Nanobody mutations at the surface of a Neisseriaceae phage associated protein

The nanobody covers a mixed surface on its target, a phage associated protein from Neisseriaceae. Strands and loops present hydrophobic side chains and exposed backbone, while helical segments contribute acidic residues. All structures and binding outcomes described here come from computation, and none has been measured.

Target sequence: MPNFEMRYIVQDLESFEFLYPDPAGDIGLTPYIKLAGKFETRDDALTAGMDEIGEQFAVFAFWEAVES

Starting nanobody: EVQLVESGGGLVKPGGSLRLSCAASGFTVSSYDMAWFRQAPGKEREFVSAINTDGITFYADSVKGRFTISRDNAKNSLYLQMNSLRAEDTAVYYCAAKKSTEFYIARDEKYDYWGQGTLVTVSS

Predicted structure:
Amino acid sequence: MPNFEMRYIVQDLESFEFLYPDPAGDIGLTPYIKLAGKFETRDDALTAGMDEIGEQFAVFAFWEAVES
Amino acid sequence: EVQLVESGGGLVKPGGSLRLSCAASGFTVSSYDMAWFRQAPGKEREFVSAINTDGITFYADSVKGRFTISRDNAKNSLYLQMNSLRAEDTAVYYCAAKKSTEFYIARDEKYDYWGQGTLVTVSS
């Protein structure tokens, strides 16, 4: 049976873009949810939202199947 | 206890090559984002290269095509092959690790574990 782990993504509420790991190894924004980077904890996602976007962001949580 | 120990630094002439090693203990290198940073005297520490848990590699523009990062899971070690060395590559090179997050691969303040560094001097 697959195990599930909670994953978090961050959306800028002004542009509606998502935080993503850009090709230079830093952090950027993408309009494509499928490219959104995933955080393993809510605290990491909230910190990234505050650091990179500021005030108007949302953290979206979902369960992801992982191999056991 | 987590430890990272770099080795392989030394004096080399421009155009030469060196291979740096980083032996890890207390964790499995394939489960962490692993990176090399360097710091020259009087300069800020800068990103050199990284490899994430999926095996995707990242390089600073200044080293692309000359340096190659790799890991050996059986030896629990990280490597940096440095070719075509230049005087501006002179620095203390540090091995670093952070939990895998997909993000911040080049941000030194996000790395939790650091080695003591190994000196690379490129000089005529």

Residues are numbered sequentially along each chain, without an antibody numbering scheme. The starting binder works mainly through CDR3. Its F103 lies among target residues including P21, I27 and F39, its Y104 hydrogen bonds to target E52, and its K99 and R107 form salt bridges. From CDR2, F58 rests against target G25.

The first variant carries F103P, and its predicted affinity is much higher than that of the starting design. Proline keeps the phenylalanine's contacts with target Y20, P21, I27, G37 and F39, giving up K38. The binder shifts, bringing its F58 against target P21, D22 and P23, while its K99 salt bridge to target D44 and hydrogen bonds to the target backbone are lost. The compact, rigid ring may let both loops settle more favorably. This variant becomes the current lead.

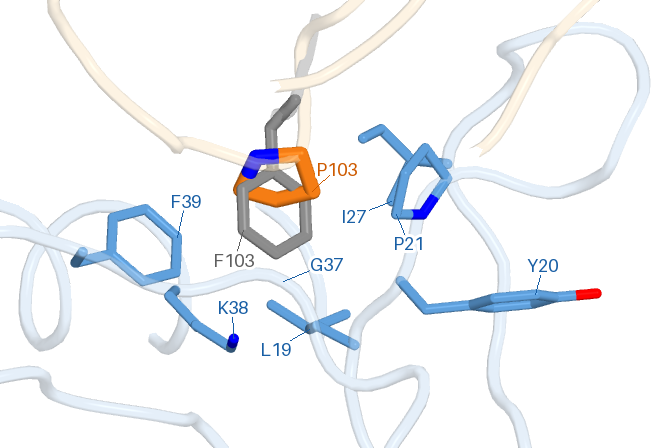
F103P, with the old side chain in gray, the new one in orange, and target residues including P21, I27 and F39 in blue. Dashes in these pictures mark polar contacts in a single prediction; a bond that most other predictions lack is treated as absent in the text.

Combining Y59K in CDR2 with T101Y in CDR3 lowers predicted affinity. Position 59 keeps its backbone hydrogen bond to target P23. Y101 trades threonine's bond to the target K38 backbone for bonds to R7 and the E40 backbone, but binder E102 and P103 lose some packing. The new bonds may not repay that disturbance, although either mutation could be responsible, and neither is kept.

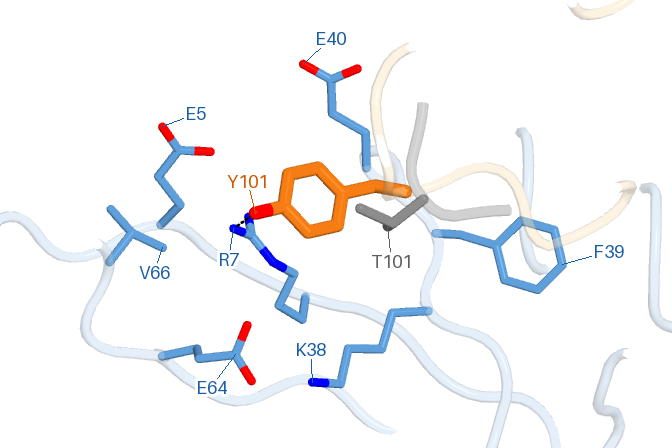
T101Y beside target R7, K38 and E40.

With P103Y, predicted affinity falls far below that of the current lead. The variant cannot be placed reliably on the target, so its contacts are unknown. Tyrosine resembles the original phenylalanine, which suggests that a large aromatic ring suits this hydrophobic patch poorly. Proline stays.

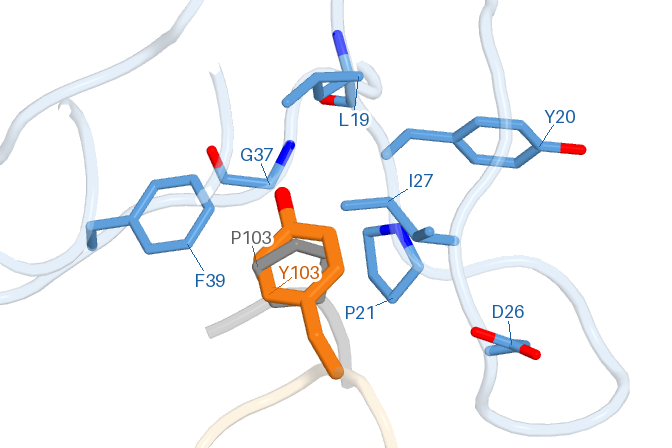
P103Y with target Y20, P21, I27 and F39.

Pairing Y59K with the CDR3 mutation I105F gives lower predicted affinity. The backbone bond from position 59 again survives. F105 still touches target P21 and exchanges isoleucine's packing against G25 for a backbone hydrogen bond, while binder T101 and E102 lose their bonds to target K38. The larger ring may displace the loop, but Y59K could also carry a cost. The pair is set aside.

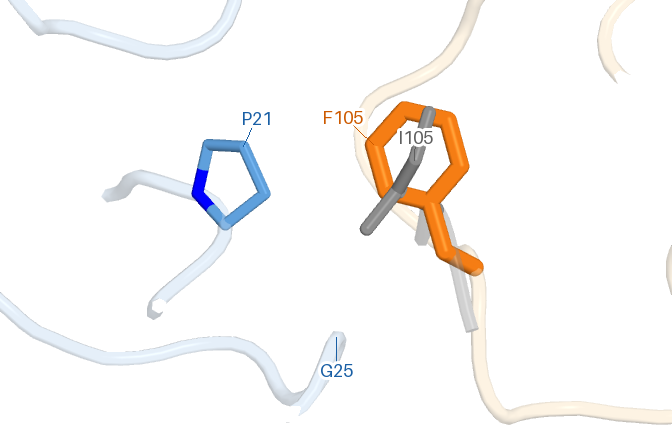
I105F next to target P21 and G25.

The next variant introduces P103D and I105R, and predicted affinity is much lower. No dependable bound arrangement emerges. In the current lead, both positions lie against target P21 and its nonpolar neighbors. Burying charges there would mean stripping away their water, a plausible penalty for either mutation.

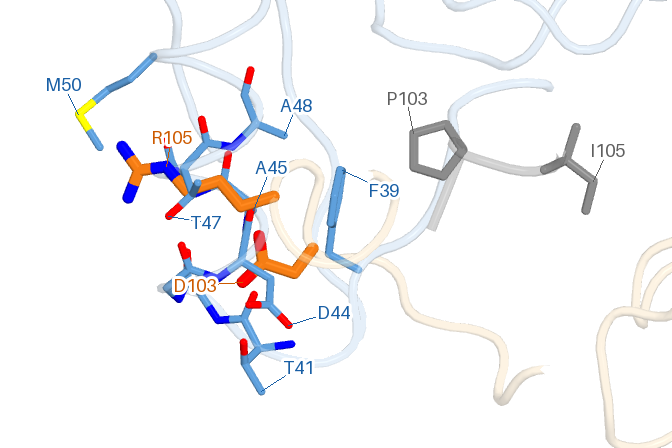
P103D and I105R, with the variant overlaid on the earlier design's pose and target residues including F39, D44 and A48 drawn.

T101S together with P103F also makes predicted affinity much lower. Serine makes no lasting contact where threonine bonded to the target K38 backbone. Phenylalanine reaches more of the target than proline, adding L19 and K38, but the binder shifts: its F58 leaves target P21 and D22, and its Y59 loses the bond to P23. Extra contact in one loop seems to come at the other's expense.

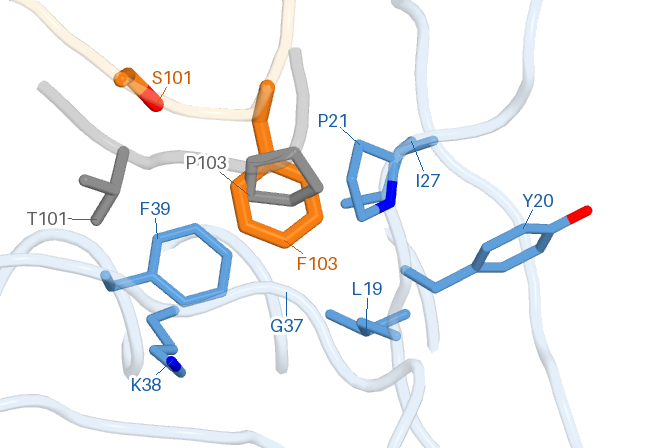
P103F and T101S with target L19, P21, I27, K38 and F39.

Predicted affinity drops sharply when CDR2 receives D54W. The aspartate forms a salt bridge with target K38, whereas tryptophan only grazes K34 and K38. Binder T101 and E102 also lose their bonds to the K38 backbone. A new salt bridge from binder K99 to target E40 apparently cannot compensate, so D54 is retained.

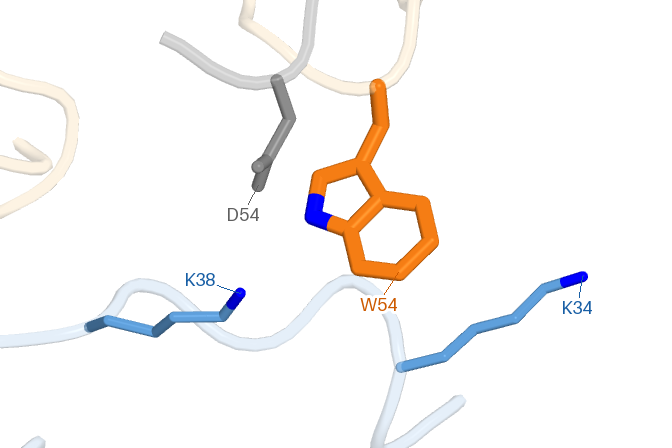
D54W near target K34 and K38.

A variant with F58I and Y59E has much lower predicted affinity, and its position on the target is uncertain. In the current lead, F58 lies along target P21, D22 and P23, and Y59 bonds to P23 through its backbone. Aromatic rings stack well against proline, so losing that ring may matter, as may adding a negative charge near an acidic target.

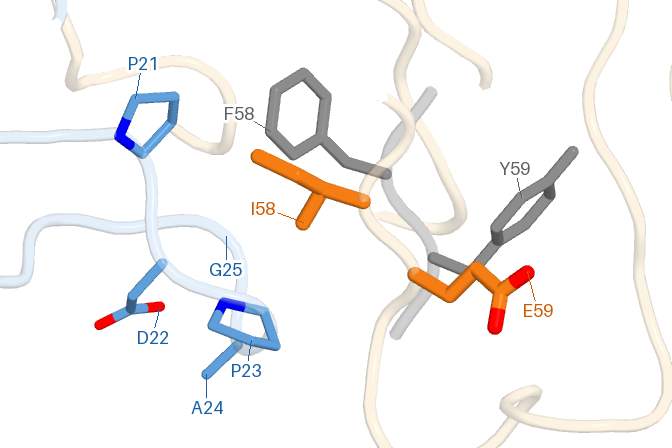
F58I and Y59E alongside the target stretch from P21 to G25.

K99N and P103I, both in CDR3, leave predicted affinity about the same. Position 99 only brushes target E40 with either side chain. Isoleucine covers much the same patch as proline, touching target L19 in place of Y20. This suggests that a compact aliphatic residue can serve here without proline's ring. With no clear gain, the current lead is unchanged.

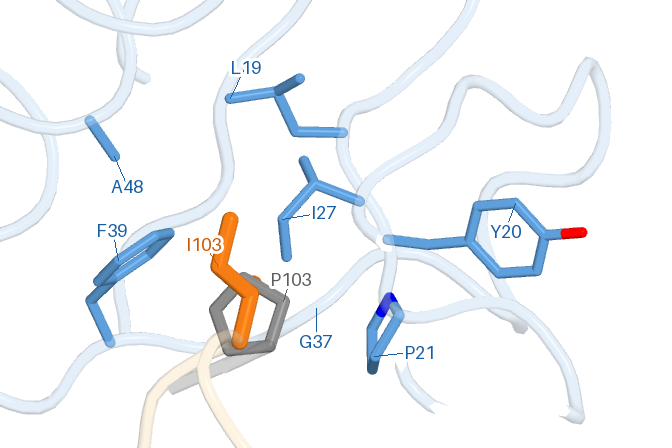
P103I among target L19, P21, I27, G37 and F39.

On its own, F58M yields much lower predicted affinity. There is no trustworthy model of the bound variant, but this single mutation isolates the importance of position 58. Methionine is hydrophobic yet flexible, and like isoleucine it lacks a flat aromatic face. The target's P21 to P23 stretch appears to need that shape.

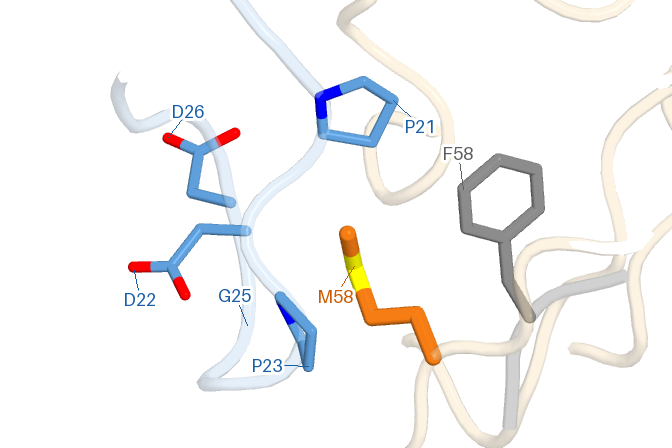
F58M with target P21, D22 and P23.

When S31I in CDR1 accompanies P103L, predicted affinity is lower. I31 cannot replace serine's hydrogen bond to target E67. Leucine keeps target Y20, I27 and F39 and adds L19, but loses P21 and G37, which proline and isoleucine both reach. Either the missing bond or the altered fit could explain the decline.

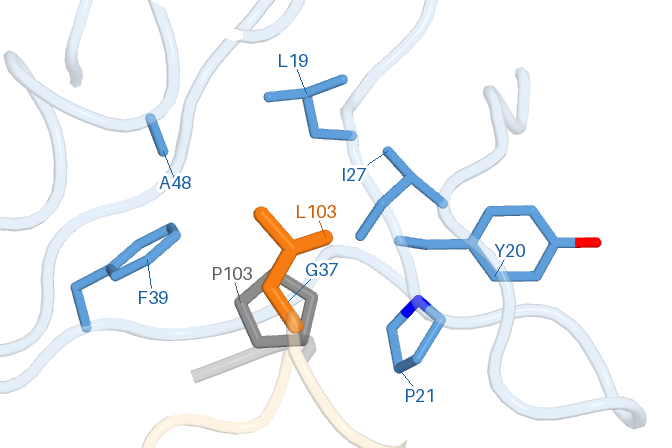
P103L with target L19, Y20, I27 and F39.

The CDR3 mutation Y104W sends predicted affinity much lower. Tyrosine lies against target I27, F39 and A48 and hydrogen bonds to E52. Tryptophan keeps I27 and F39 but contacts L19, Y20 and P21 instead of the helical residues, and the loop's bonds to target K38 disappear. Tyrosine probably fits because its ring and hydroxyl span the boundary between hydrophobic and acidic surface.

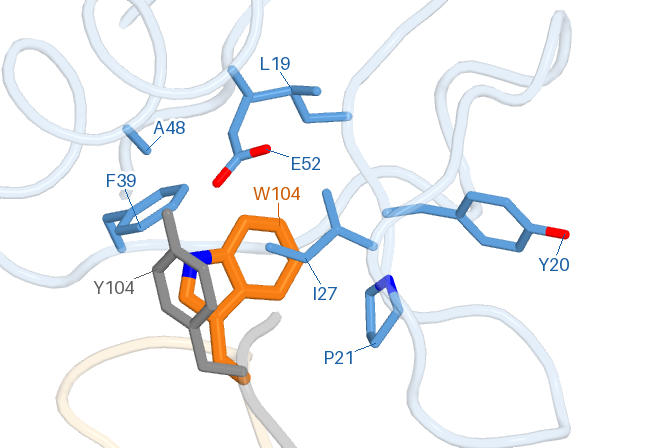
Y104W with target P21, I27, F39, A48 and E52.

Y32K in CDR1 and D108E in CDR3 together give higher predicted affinity. Neither position holds a stable contact with the target before or after, so direct contacts do not explain the gain. Elsewhere, binder S100 and T101 engage target E40 and binder F58 adds G25, while the bonds to the target K38 backbone are lost. The effect may be indirect, through loop shape, and cannot be assigned to either mutation. Both join F103P in the current lead.

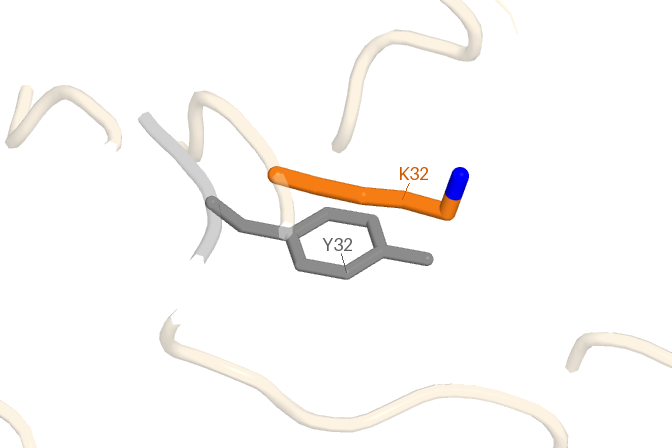
Y32K, with no target residue close enough to be drawn.

Against this new lead, Y104G with A106G has much lower predicted affinity, and no bound pose can be assigned with confidence. The mutations remove the tyrosine that bonds to target E52 and the alanine methyl group beside target G25. Glycines also make a loop more flexible, which may raise the cost of ordering CDR3 for binding.

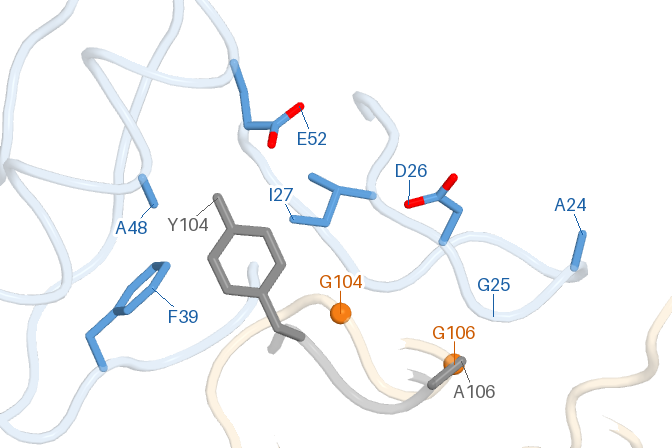
Y104G and A106G with target G25, I27, F39 and E52.

T101Y, now made alone, leaves predicted affinity far lower than the current lead's. Tyrosine preserves threonine's backbone bonds and packing with target E40 and adds contact with R7. However, binder S100 separates from E40, and binder A106 loses its backbone bond to target G25. As in the earlier pairing, bulk here seems to unsettle the rest of the loop.

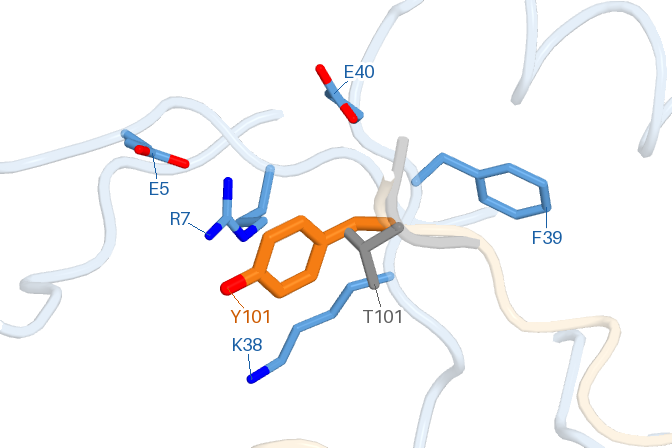
T101Y near target R7, F39 and E40.

For S100G combined with P103F, predicted affinity is again much lower. Glycine scarcely reaches target E40, where serine was packed. Phenylalanine adds target L19 and Y20, but binder T101 loses a backbone bond to E40, and binder E102 and Y104 lose some packing. This agrees with the other aromatic variants at 103, though the glycine may contribute.

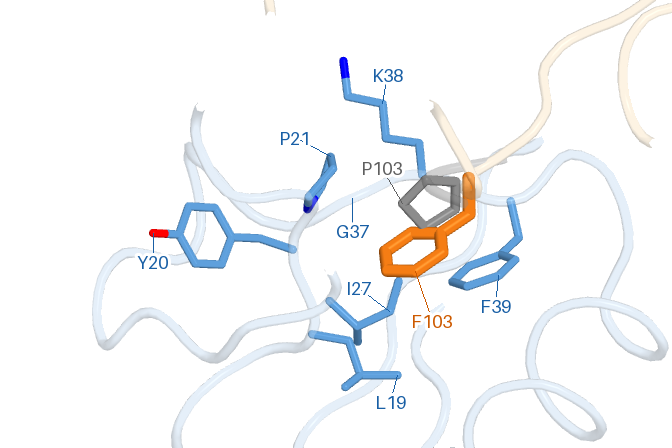
P103F among target L19, Y20, P21, I27 and F39.

Introducing Y59M and Y104N results in much lower predicted affinity. Methionine maintains the backbone bond to target P23. Asparagine touches only target I27, giving up F39, A48 and E52, and binder R107 loses its salt bridge to E52. The contacts point toward position 104, where a short polar residue seems unable to replace tyrosine, but a cost from Y59M is not excluded.

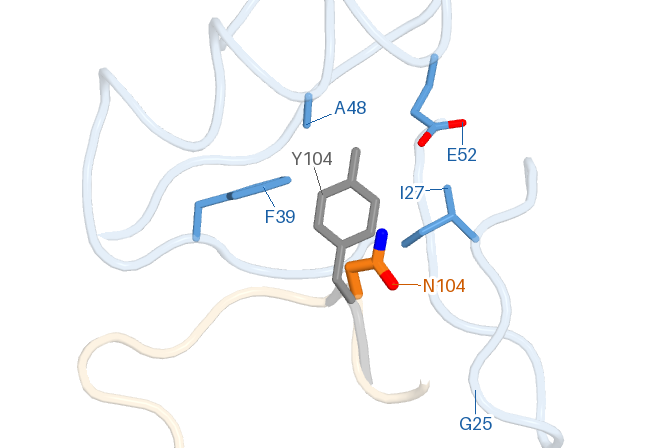
Y104N with target I27, F39, A48 and E52.

The best design overall carries Y32K, F103P and D108E. Its predicted affinity is much higher than that of the starting nanobody, and its interface is modelled with confidence.

Final sequence: EVQLVESGGGLVKPGGSLRLSCAASGFTVSSKDMAWFRQAPGKEREFVSAINTDGITFYADSVKGRFTISRDNAKNSLYLQMNSLRAEDTAVYYCAAKKSTEPYIAREEKYDYWGQGTLVTVSS

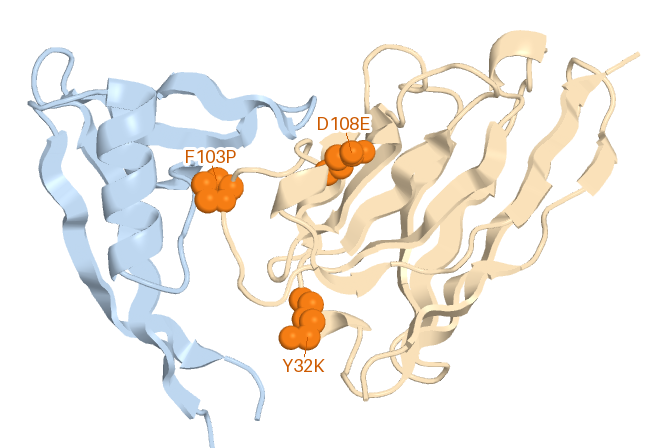
The whole final complex, with the target in pale blue, the binder in pale orange, and the side chains changed by Y32K, F103P and D108E as orange spheres.

The predictions favor a binder that covers the target's P21, I27, G37 and F39 patch with a compact nonpolar residue at position 103. Proline has the clearest support, and isoleucine is comparable alongside K99N. Next to it, they favor tyrosine at 104, which joins hydrophobic packing to a hydrogen bond with target E52, also the salt bridge partner of binder R107. In CDR2, they favor phenylalanine at 58 against target P21 to G25, and aspartate at 54 opposite target K38.

Around these anchors, the preferred binder has modest side chains, with S100 and T101 at target E40, and I105 and A106 at target G25. Backbone hydrogen bonds from binder positions 59, 101 and 106 tie the loops to the target. K32 and E108 are favored as a pair, despite making no direct contact.

The predictions argue against aromatic residues at 103, tyrosine at 101, tryptophan at 54 or 104, and removal of the ring at 58. Less directly, paired mutations caution against charges at 103 and 105, short side chains at 104, and new glycines in CDR3. On this target, a larger side chain that adds contacts locally often costs others elsewhere, so the predictions favor residues that let CDR2 and CDR3 sit on the surface together.